Mutations in an antibody Fv designed against a Streptomyces DUF3263 protein

The target is a DUF3263 domain-containing protein from Streptomyces.

Target sequence: MTLPDPEAGSPPPPAGEPAAVPCEPSVLQTIGIRYVLAVAARNLAPSARDRVIREDLGISPTAYFQLLNALLDSVDSLKVDPVTVYRLRRIRDSRREAREGDTP

Starting Fv, with each chain numbered sequentially: VH: EVQLVESGGGLVQPGGSLRLSCAASGFTFSSSYMHWVRQAPGKGLEWVASILIEYSVTSYADSVKGRFTISADTSKNTAYLQMNSLRAEDTAVYYCARDTEYYNGDDETLHIAYWGQGTLVTVSS VL: DIQMTQSPSSLSASVGDRVTITCRASQSRSYSYFAWYQQKPGKAPKLLIYSASNLLSGVPSRFSGSRSGTDFTLTISSLQPEDFATYYCQQRSVLMSATFGQGTKVELK

Predicted starting complex, target first:
């Protein structure tokens, strides 16, 4: 492993030597998951929510909801914020049942 | 070692098209945020487009929206910038870049840390 | 969107001088990150400082960054020959978009 690499930009260790970096979990995606879930958890009015999505997250509302829906089915999102994920799953599943009608 | 190698730059007439490639190695490509950043001759840096590869989530600067498309092919570890309806003001060195995370004592933060060498696009009659 | 106003646009300095570059964000954001980059002619930008004040490993200690509200400052305590370059501040949103300052060219007097 080549250290220090000025362009590698390995995260500075918080308390010790950097971990062996080639086996990375989705740490970058963990940061993204946290912020996507945080916006959903705020329960903002639609216009305020869309503004936060565009300005603070930097993506379109359409892209945000596509991403949110994919994350709600992921194991990674449960590791990040299980309470919010379970709440949002219940809301989504309730809306899907209402739209699709009951199946006996 | 992280490596990003741009290619596909060249001379093109206004209204033409060009596809840039960014070959990536030394990191998990599919879980990355990738960016294109350009620099017109003698000018500053301008962010162009980004992709969160795993979910195919994209974002574009207003100056290129509707004309440029960022994409990625995880089987080739390569990101692309398809540039259509090119204008003289699109003349620039185009850099491919990658985020990484840093710990600031309290929280993890994201910053563009890895850059390719750049590829020159010239839009001229 | 956030505007980044960087000043000065250029400066001339001698080796050993203290250099200060300022960047002002048009507004504060809850979910954003701030950095400083160095760029030499013909080269890609190089990250110097992340999270406003943290030096990247391998960056000389003469570089420092600070924040006061929406004002961000890069300081070079004693300018060296290799520090003549153009410097950019940058603020990015959490997921995708970024805004760079227009740059500050530091030239040998």

All structures and binding outcomes here come from computation rather than experiment.

The first variant combines VH p.Ser31Ala, p.Ser32Asp and p.Tyr102Ser. Of the original residues, only VH Ser31 reaches the target, grazing Ser26 and Gln29. The variant comes out behind the starting design in the prediction. It cannot be placed reliably on the target, so the cause is unclear.

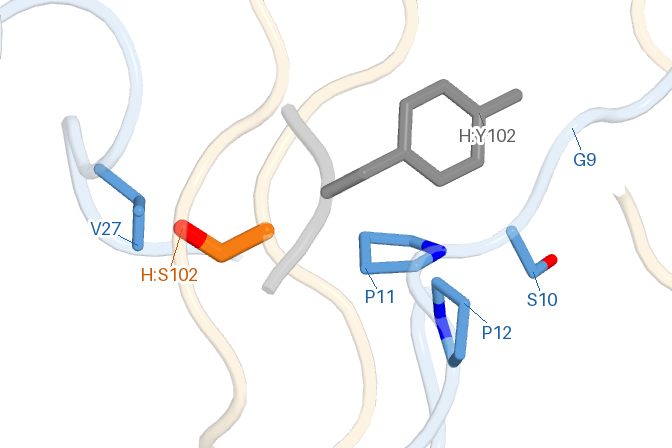
VH p.Tyr102Ser overlaid on the starting pose near target Pro11, Pro12 and Val27, with the old side chain gray, the new one orange and target residues blue. The close-ups each come from a single predicted structure, whose polar contacts are dashed; the text follows the consensus of the predictions, so the two can differ.

VH p.Glu101Ile, p.Tyr103Arg and p.Asp107Glu alter CDR-H3. Glu101 lies against target Val27 and Ile31, Tyr103 brushes target Pro12 and Pro14, and Asp107 forms a salt bridge with target Arg34 and a hydrogen bond to target Tyr35. The predicted effect is positive, and this design becomes the parent, the best so far and the basis for further mutations. In an altered pose, VH Ile101 meets target Val27, Thr30 and Ile31, VH Arg103 reaches target Ala19, and VH Glu107 has no lasting partner. Replacing a carboxylate on a nonpolar helix face plausibly outweighs the lost salt bridge, although no mutation is isolated.

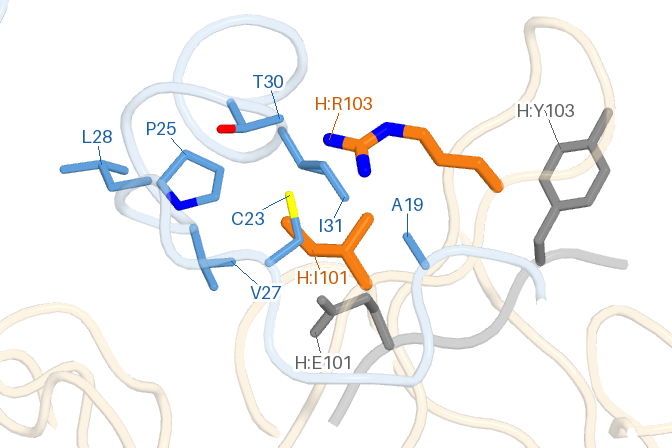
VH p.Glu101Ile and p.Tyr103Arg with target Ala19, Val27, Thr30 and Ile31.

VH p.Tyr33Asp and p.Tyr102Asp replace rings resting on target Val27 and Ala20, respectively. This variant falls far behind the parent in the prediction. No dependable complex emerges, perhaps because both mutations put charge against nonpolar surface.

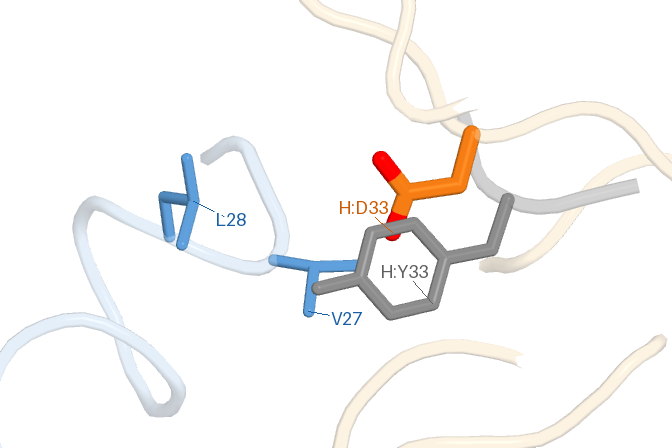
VH p.Tyr33Asp with target Val27 and Leu28.

The next variant pairs VH p.Tyr33Leu with VL p.Tyr33Phe. The VH tyrosine touches target Val27, while the VL tyrosine hydrogen-bonds to target Tyr35. The predicted effect is strongly positive, and both mutations enter the parent. VH Leu33 keeps the Val27 contact, and VL Phe33 lies against Tyr35. As the Fv resettles, VH Val57 moves from target Ile59 to Ala63 and Leu67, and VH Glu107 gains a hydrogen bond to target Tyr35. Smaller, fully nonpolar side chains may seat the helix better, but the two contributions cannot be separated.

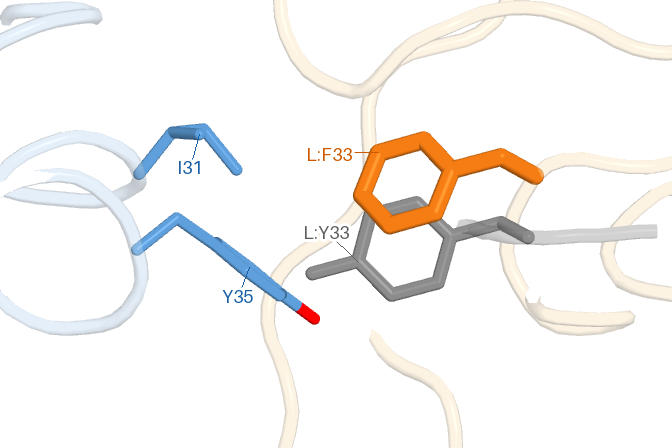
VL p.Tyr33Phe with target Ile31 and Tyr35.

VL p.Phe33Gly, p.Leu95Ile and p.Ser97Asp come next. Phe33 contacts target Tyr35, Leu95 touches target Ile59 and shares a backbone hydrogen bond with target Leu57, and Ser97 skims target Gly58. The prediction puts the variant well behind. VL Gly33 and Asp97 make no stable contact, while VL Ile95 meets target Ile31 and Ile59 and moves its backbone bond to Gly58. VH Ser59 and Glu107 lose their hydrogen bonds. Removing the ring and displacing CDR-L3 may both contribute.

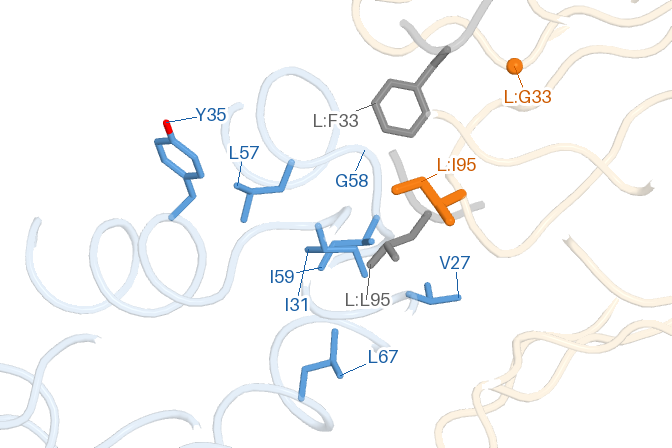
VL p.Leu95Ile and p.Phe33Gly with target Ile31, Tyr35, Leu57, Gly58 and Ile59.

Another variant carries VH p.Glu54Arg, p.Tyr55Phe and p.Glu107Gly. Glu54 grazes target Ser26, and Glu107 bonds to target Tyr35. Tyr55 covers target Leu28, Leu67 and Ala70, with a backbone hydrogen bond to Gln66. The predicted effect is negative. VH Arg54 gains a hydrogen bond to target Gln29, but VH Phe55 keeps only Leu67 and Ala70, and VH Gly107 loses contact. The new bond apparently does not repay these losses.

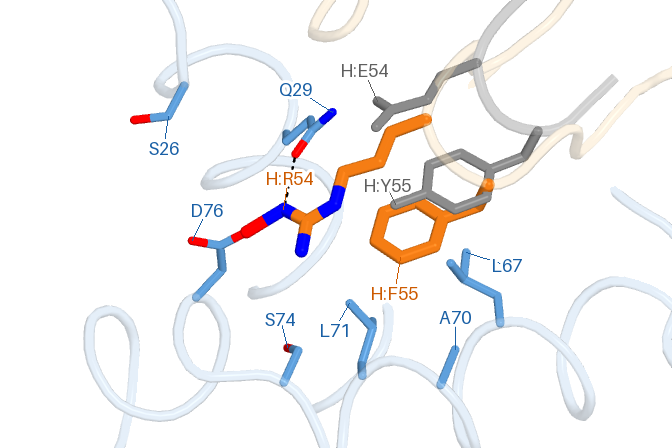
VH p.Tyr55Phe and p.Glu54Arg with target Ser26, Gln29, Leu67 and Ala70.

VH p.Ser31Lys accompanies VL p.Tyr50Arg and p.Leu95Lys. VH Ser31 touches target Ser26, framework VL Tyr50 has no regular partner, and VL Leu95 engages target Leu57 and Ile59. This combination comes out far behind in the prediction. Its placement is uncertain, but a lysine charge beside nonpolar target Ile59 is a plausible liability.

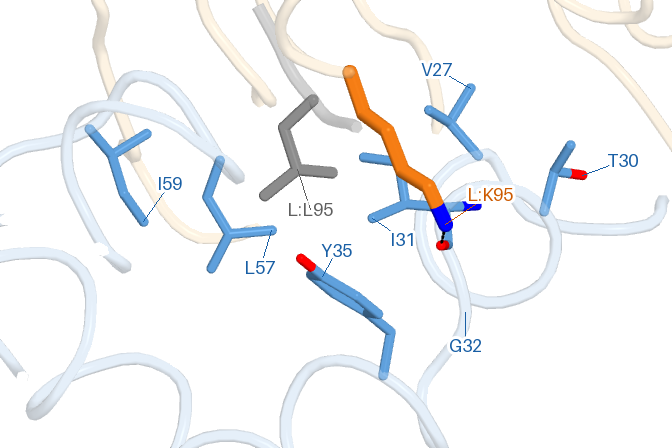
VL p.Leu95Lys with target Ile31, Tyr35, Leu57 and Ile59.

VH p.Arg103Lys is tested with VL p.Ser93Arg. The VH arginine brushes target Pro13, and the VL serine touches target Leu57 and bonds to its backbone. The variant is about level with the parent in the prediction and is not retained. VH Lys103 makes no lasting contact, while VL Arg93 stretches along target Glu55 to Gly58 and bonds to the backbone of Arg54 and Glu55. The cost of ordering a long side chain may offset those additions.

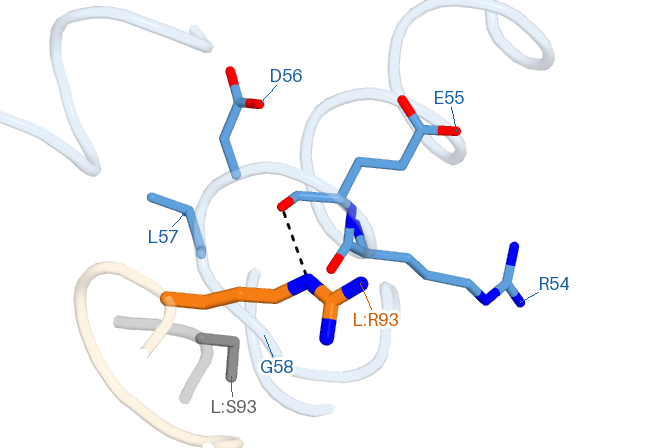
VL p.Ser93Arg with target Arg54 through Gly58.

VH p.Thr109Met and VL p.Leu55Phe replace, respectively, a residue that skims target Ile31 and one without a stable partner. The predicted effect is neutral. Neither replacement adds contact, suggesting peripheral positions. Elsewhere, VH Glu107 loses its bond to target Tyr35 while CDR-L1 gains contacts, which may compensate.

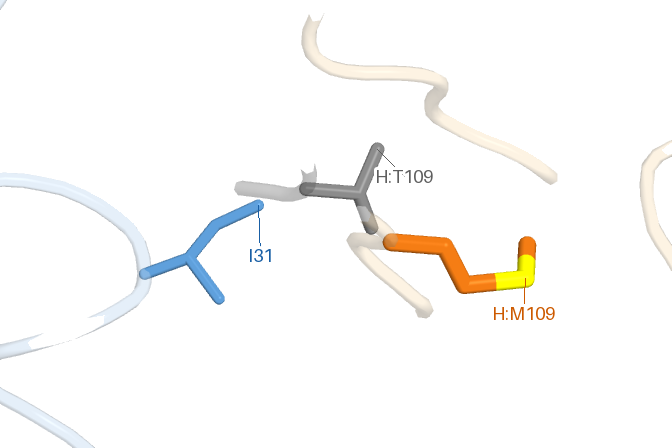
VH p.Thr109Met with target Ile31.

VH p.Ile101Phe and VL p.Ser93Thr alter residues that contact target Val27 and Leu57, respectively. Here the prediction places the variant behind. VH Phe101 leaves Val27 for target Pro13, Thr30 and Ile31. VL Thr93 keeps the hydrogen bond to the Leu57 backbone, while VH Glu107 loses its bond to target Tyr35. The ring may be too bulky for the isoleucine's site, though the threonine could share responsibility.

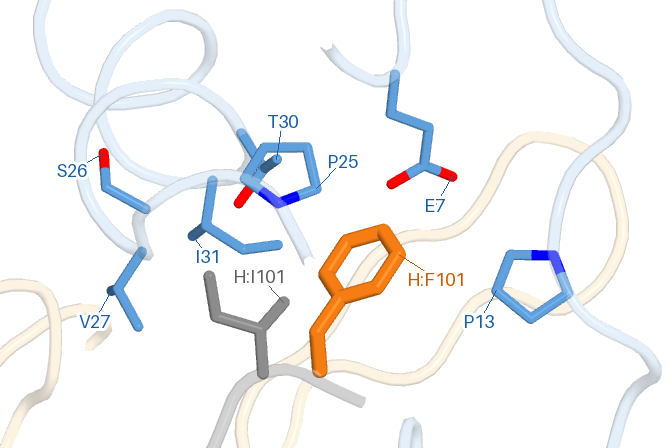
VH p.Ile101Phe with target Pro13, Val27, Thr30 and Ile31.

VH p.Arg103Leu and VL p.Tyr50Lys involve little of the interface: the arginine only grazes target Pro13, and the tyrosine has no consistent partner. The prediction is essentially unchanged. Neither new residue engages the target. With lysine and leucine both tolerated, the arginine at VH 103 seems dispensable.

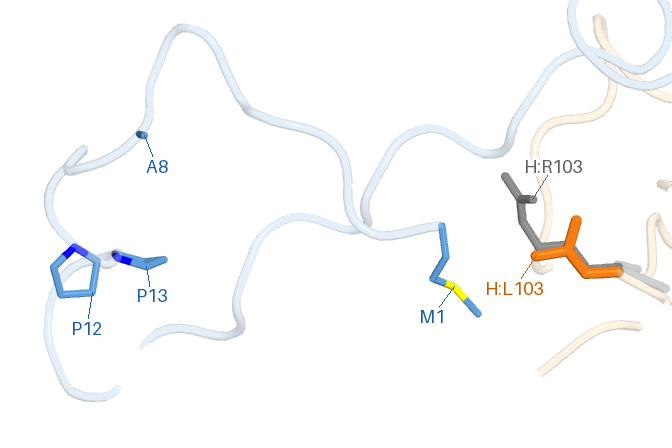
VH p.Arg103Leu with target Pro12 and Pro13.

VH p.Leu52Asn and p.Leu110Met are combined with VL p.Ser57Leu. VH Leu52 spans target Val27 and Leu67, VH Leu110 spans target Val27 and Ile31, and VL Ser57 lacks a partner. The predicted effect is strongly negative. VH Asn52 merely brushes target Leu28, VH Met110 disengages, and VL Leu57 grazes target Pro18. CDR-H3 picks up target Pro22 and Cys23, which probably cannot replace the lost hydrophobic packing around Val27.

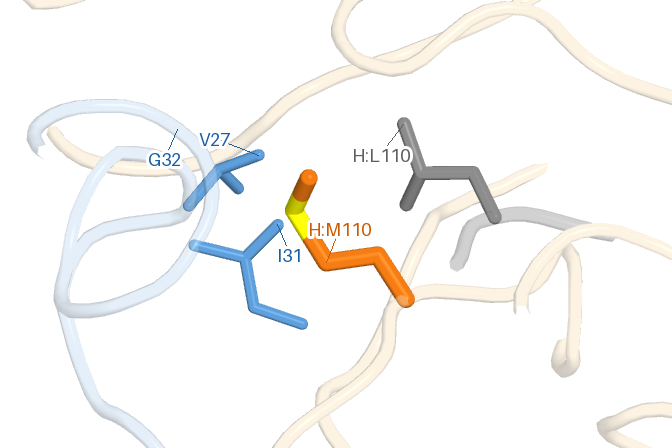
VH p.Leu110Met with target Val27, Ile31 and Gly32.

VH p.Ser59Asp joins VL p.Phe33Arg and p.Tyr50His. VH Ser59 bonds to the backbone of target Gly58, VL Phe33 rests against target Tyr35, and VL Tyr50 is unengaged. The variant comes out behind in the prediction. VH Asp59 trades the hydrogen bond for contact with target Ile59, VL Arg33 scarcely reaches Tyr35, and VL His50 remains unengaged. A carboxylate beside isoleucine and the loss of ring contact are both likely costs.

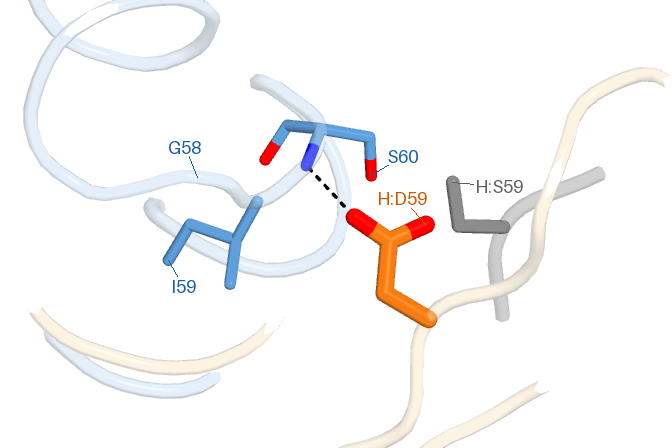
VH p.Ser59Asp with target Gly58, Ile59 and Ser60.

VH p.Glu108Gln and VL p.Met96Asn replace residues lying against target Ile31 and Ile59, respectively. The predicted effect is negligible. VH Gln108 keeps Ile31 and adds a backbone hydrogen bond to target Tyr35, while VL Asn96 bonds to the backbone of target Gly58. VH Val57 takes over contact with Ile59, and VL Arg29 forms a salt bridge with target Asp56, but VL Ser93 loses its hydrogen bond. These exchanges appear to cancel.

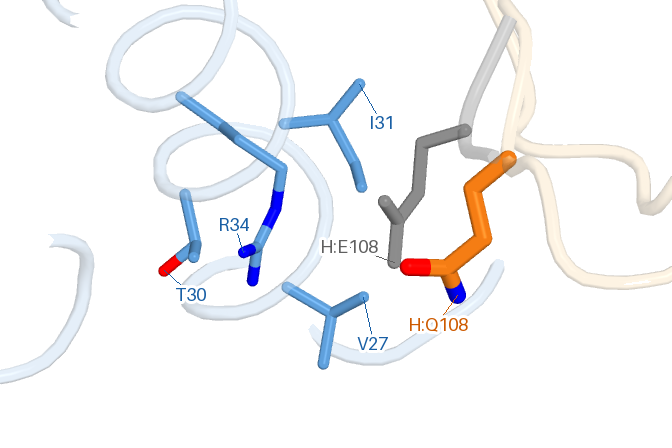
VH p.Glu108Gln with target Val27, Thr30, Ile31 and Arg34.

VL p.Val94Leu and p.Ser97Ile enlarge CDR-L3 side chains. Val94 touches target Tyr35 and Leu57 and shares a backbone hydrogen bond with target Asp56, while Ser97 skims target Gly58. The prediction leaves this variant behind the parent. VL Leu94 preserves the valine's contacts and VL Ile97 meets Gly58, but VL Phe33 and VH Glu107 both lose target Tyr35. The added bulk may push the Fv away from that ring.

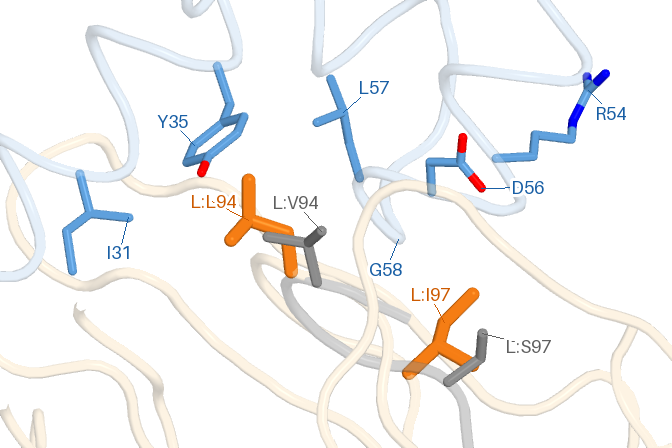
VL p.Val94Leu and p.Ser97Ile with target Tyr35, Asp56, Leu57 and Gly58.

The best design overall carries VH p.Tyr33Leu, p.Glu101Ile, p.Tyr103Arg and p.Asp107Glu, together with VL p.Tyr33Phe. It comes out far ahead of the starting Fv in the prediction, with moderate confidence in its modelled interface.

Final Fv: VH: EVQLVESGGGLVQPGGSLRLSCAASGFTFSSSLMHWVRQAPGKGLEWVASILIEYSVTSYADSVKGRFTISADTSKNTAYLQMNSLRAEDTAVYYCARDTIYRNGDEETLHIAYWGQGTLVTVSS VL: DIQMTQSPSSLSASVGDRVTITCRASQSRSYSFFAWYQQKPGKAPKLLIYSASNLLSGVPSRFSGSRSGTDFTLTISSLQPEDFATYYCQQRSVLMSATFGQGTKVELK

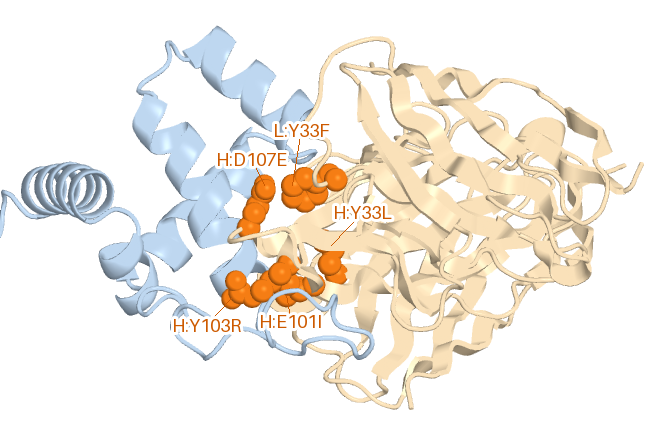
The whole final complex, with the target pale blue, the Fv pale orange and side chains that differ from the start as orange spheres.

For this target, the predictions favor medium-sized aliphatic side chains around Val27 and Ile31, supplied by VH Leu33, Leu52, Ile101 and Leu110. VH Tyr55 and Val57 cover the helix bearing target Leu67. Target Tyr35 appears to suit a nonpolar ring at VL 33 and a compact valine at VL 94, with a hydrogen bond from VH Glu107 that other contacts may replace. The target loop around Gly58 and the adjoining helix end offer backbone hydrogen bonds to VH Ser59 and VL 93 to 95, with VL Leu95 also covering target Ile59.

The predictions disfavor charged or polar replacements at VH 33, VH 52, VL 33 and VL 95, aspartate at VH 59, and added bulk at VH 101 or VL 94. VH 103, 108 and 109 and VL 55 and 96 tolerate the substitutions tested. Because every variant combines mutations, these preferences for individual positions remain inferences.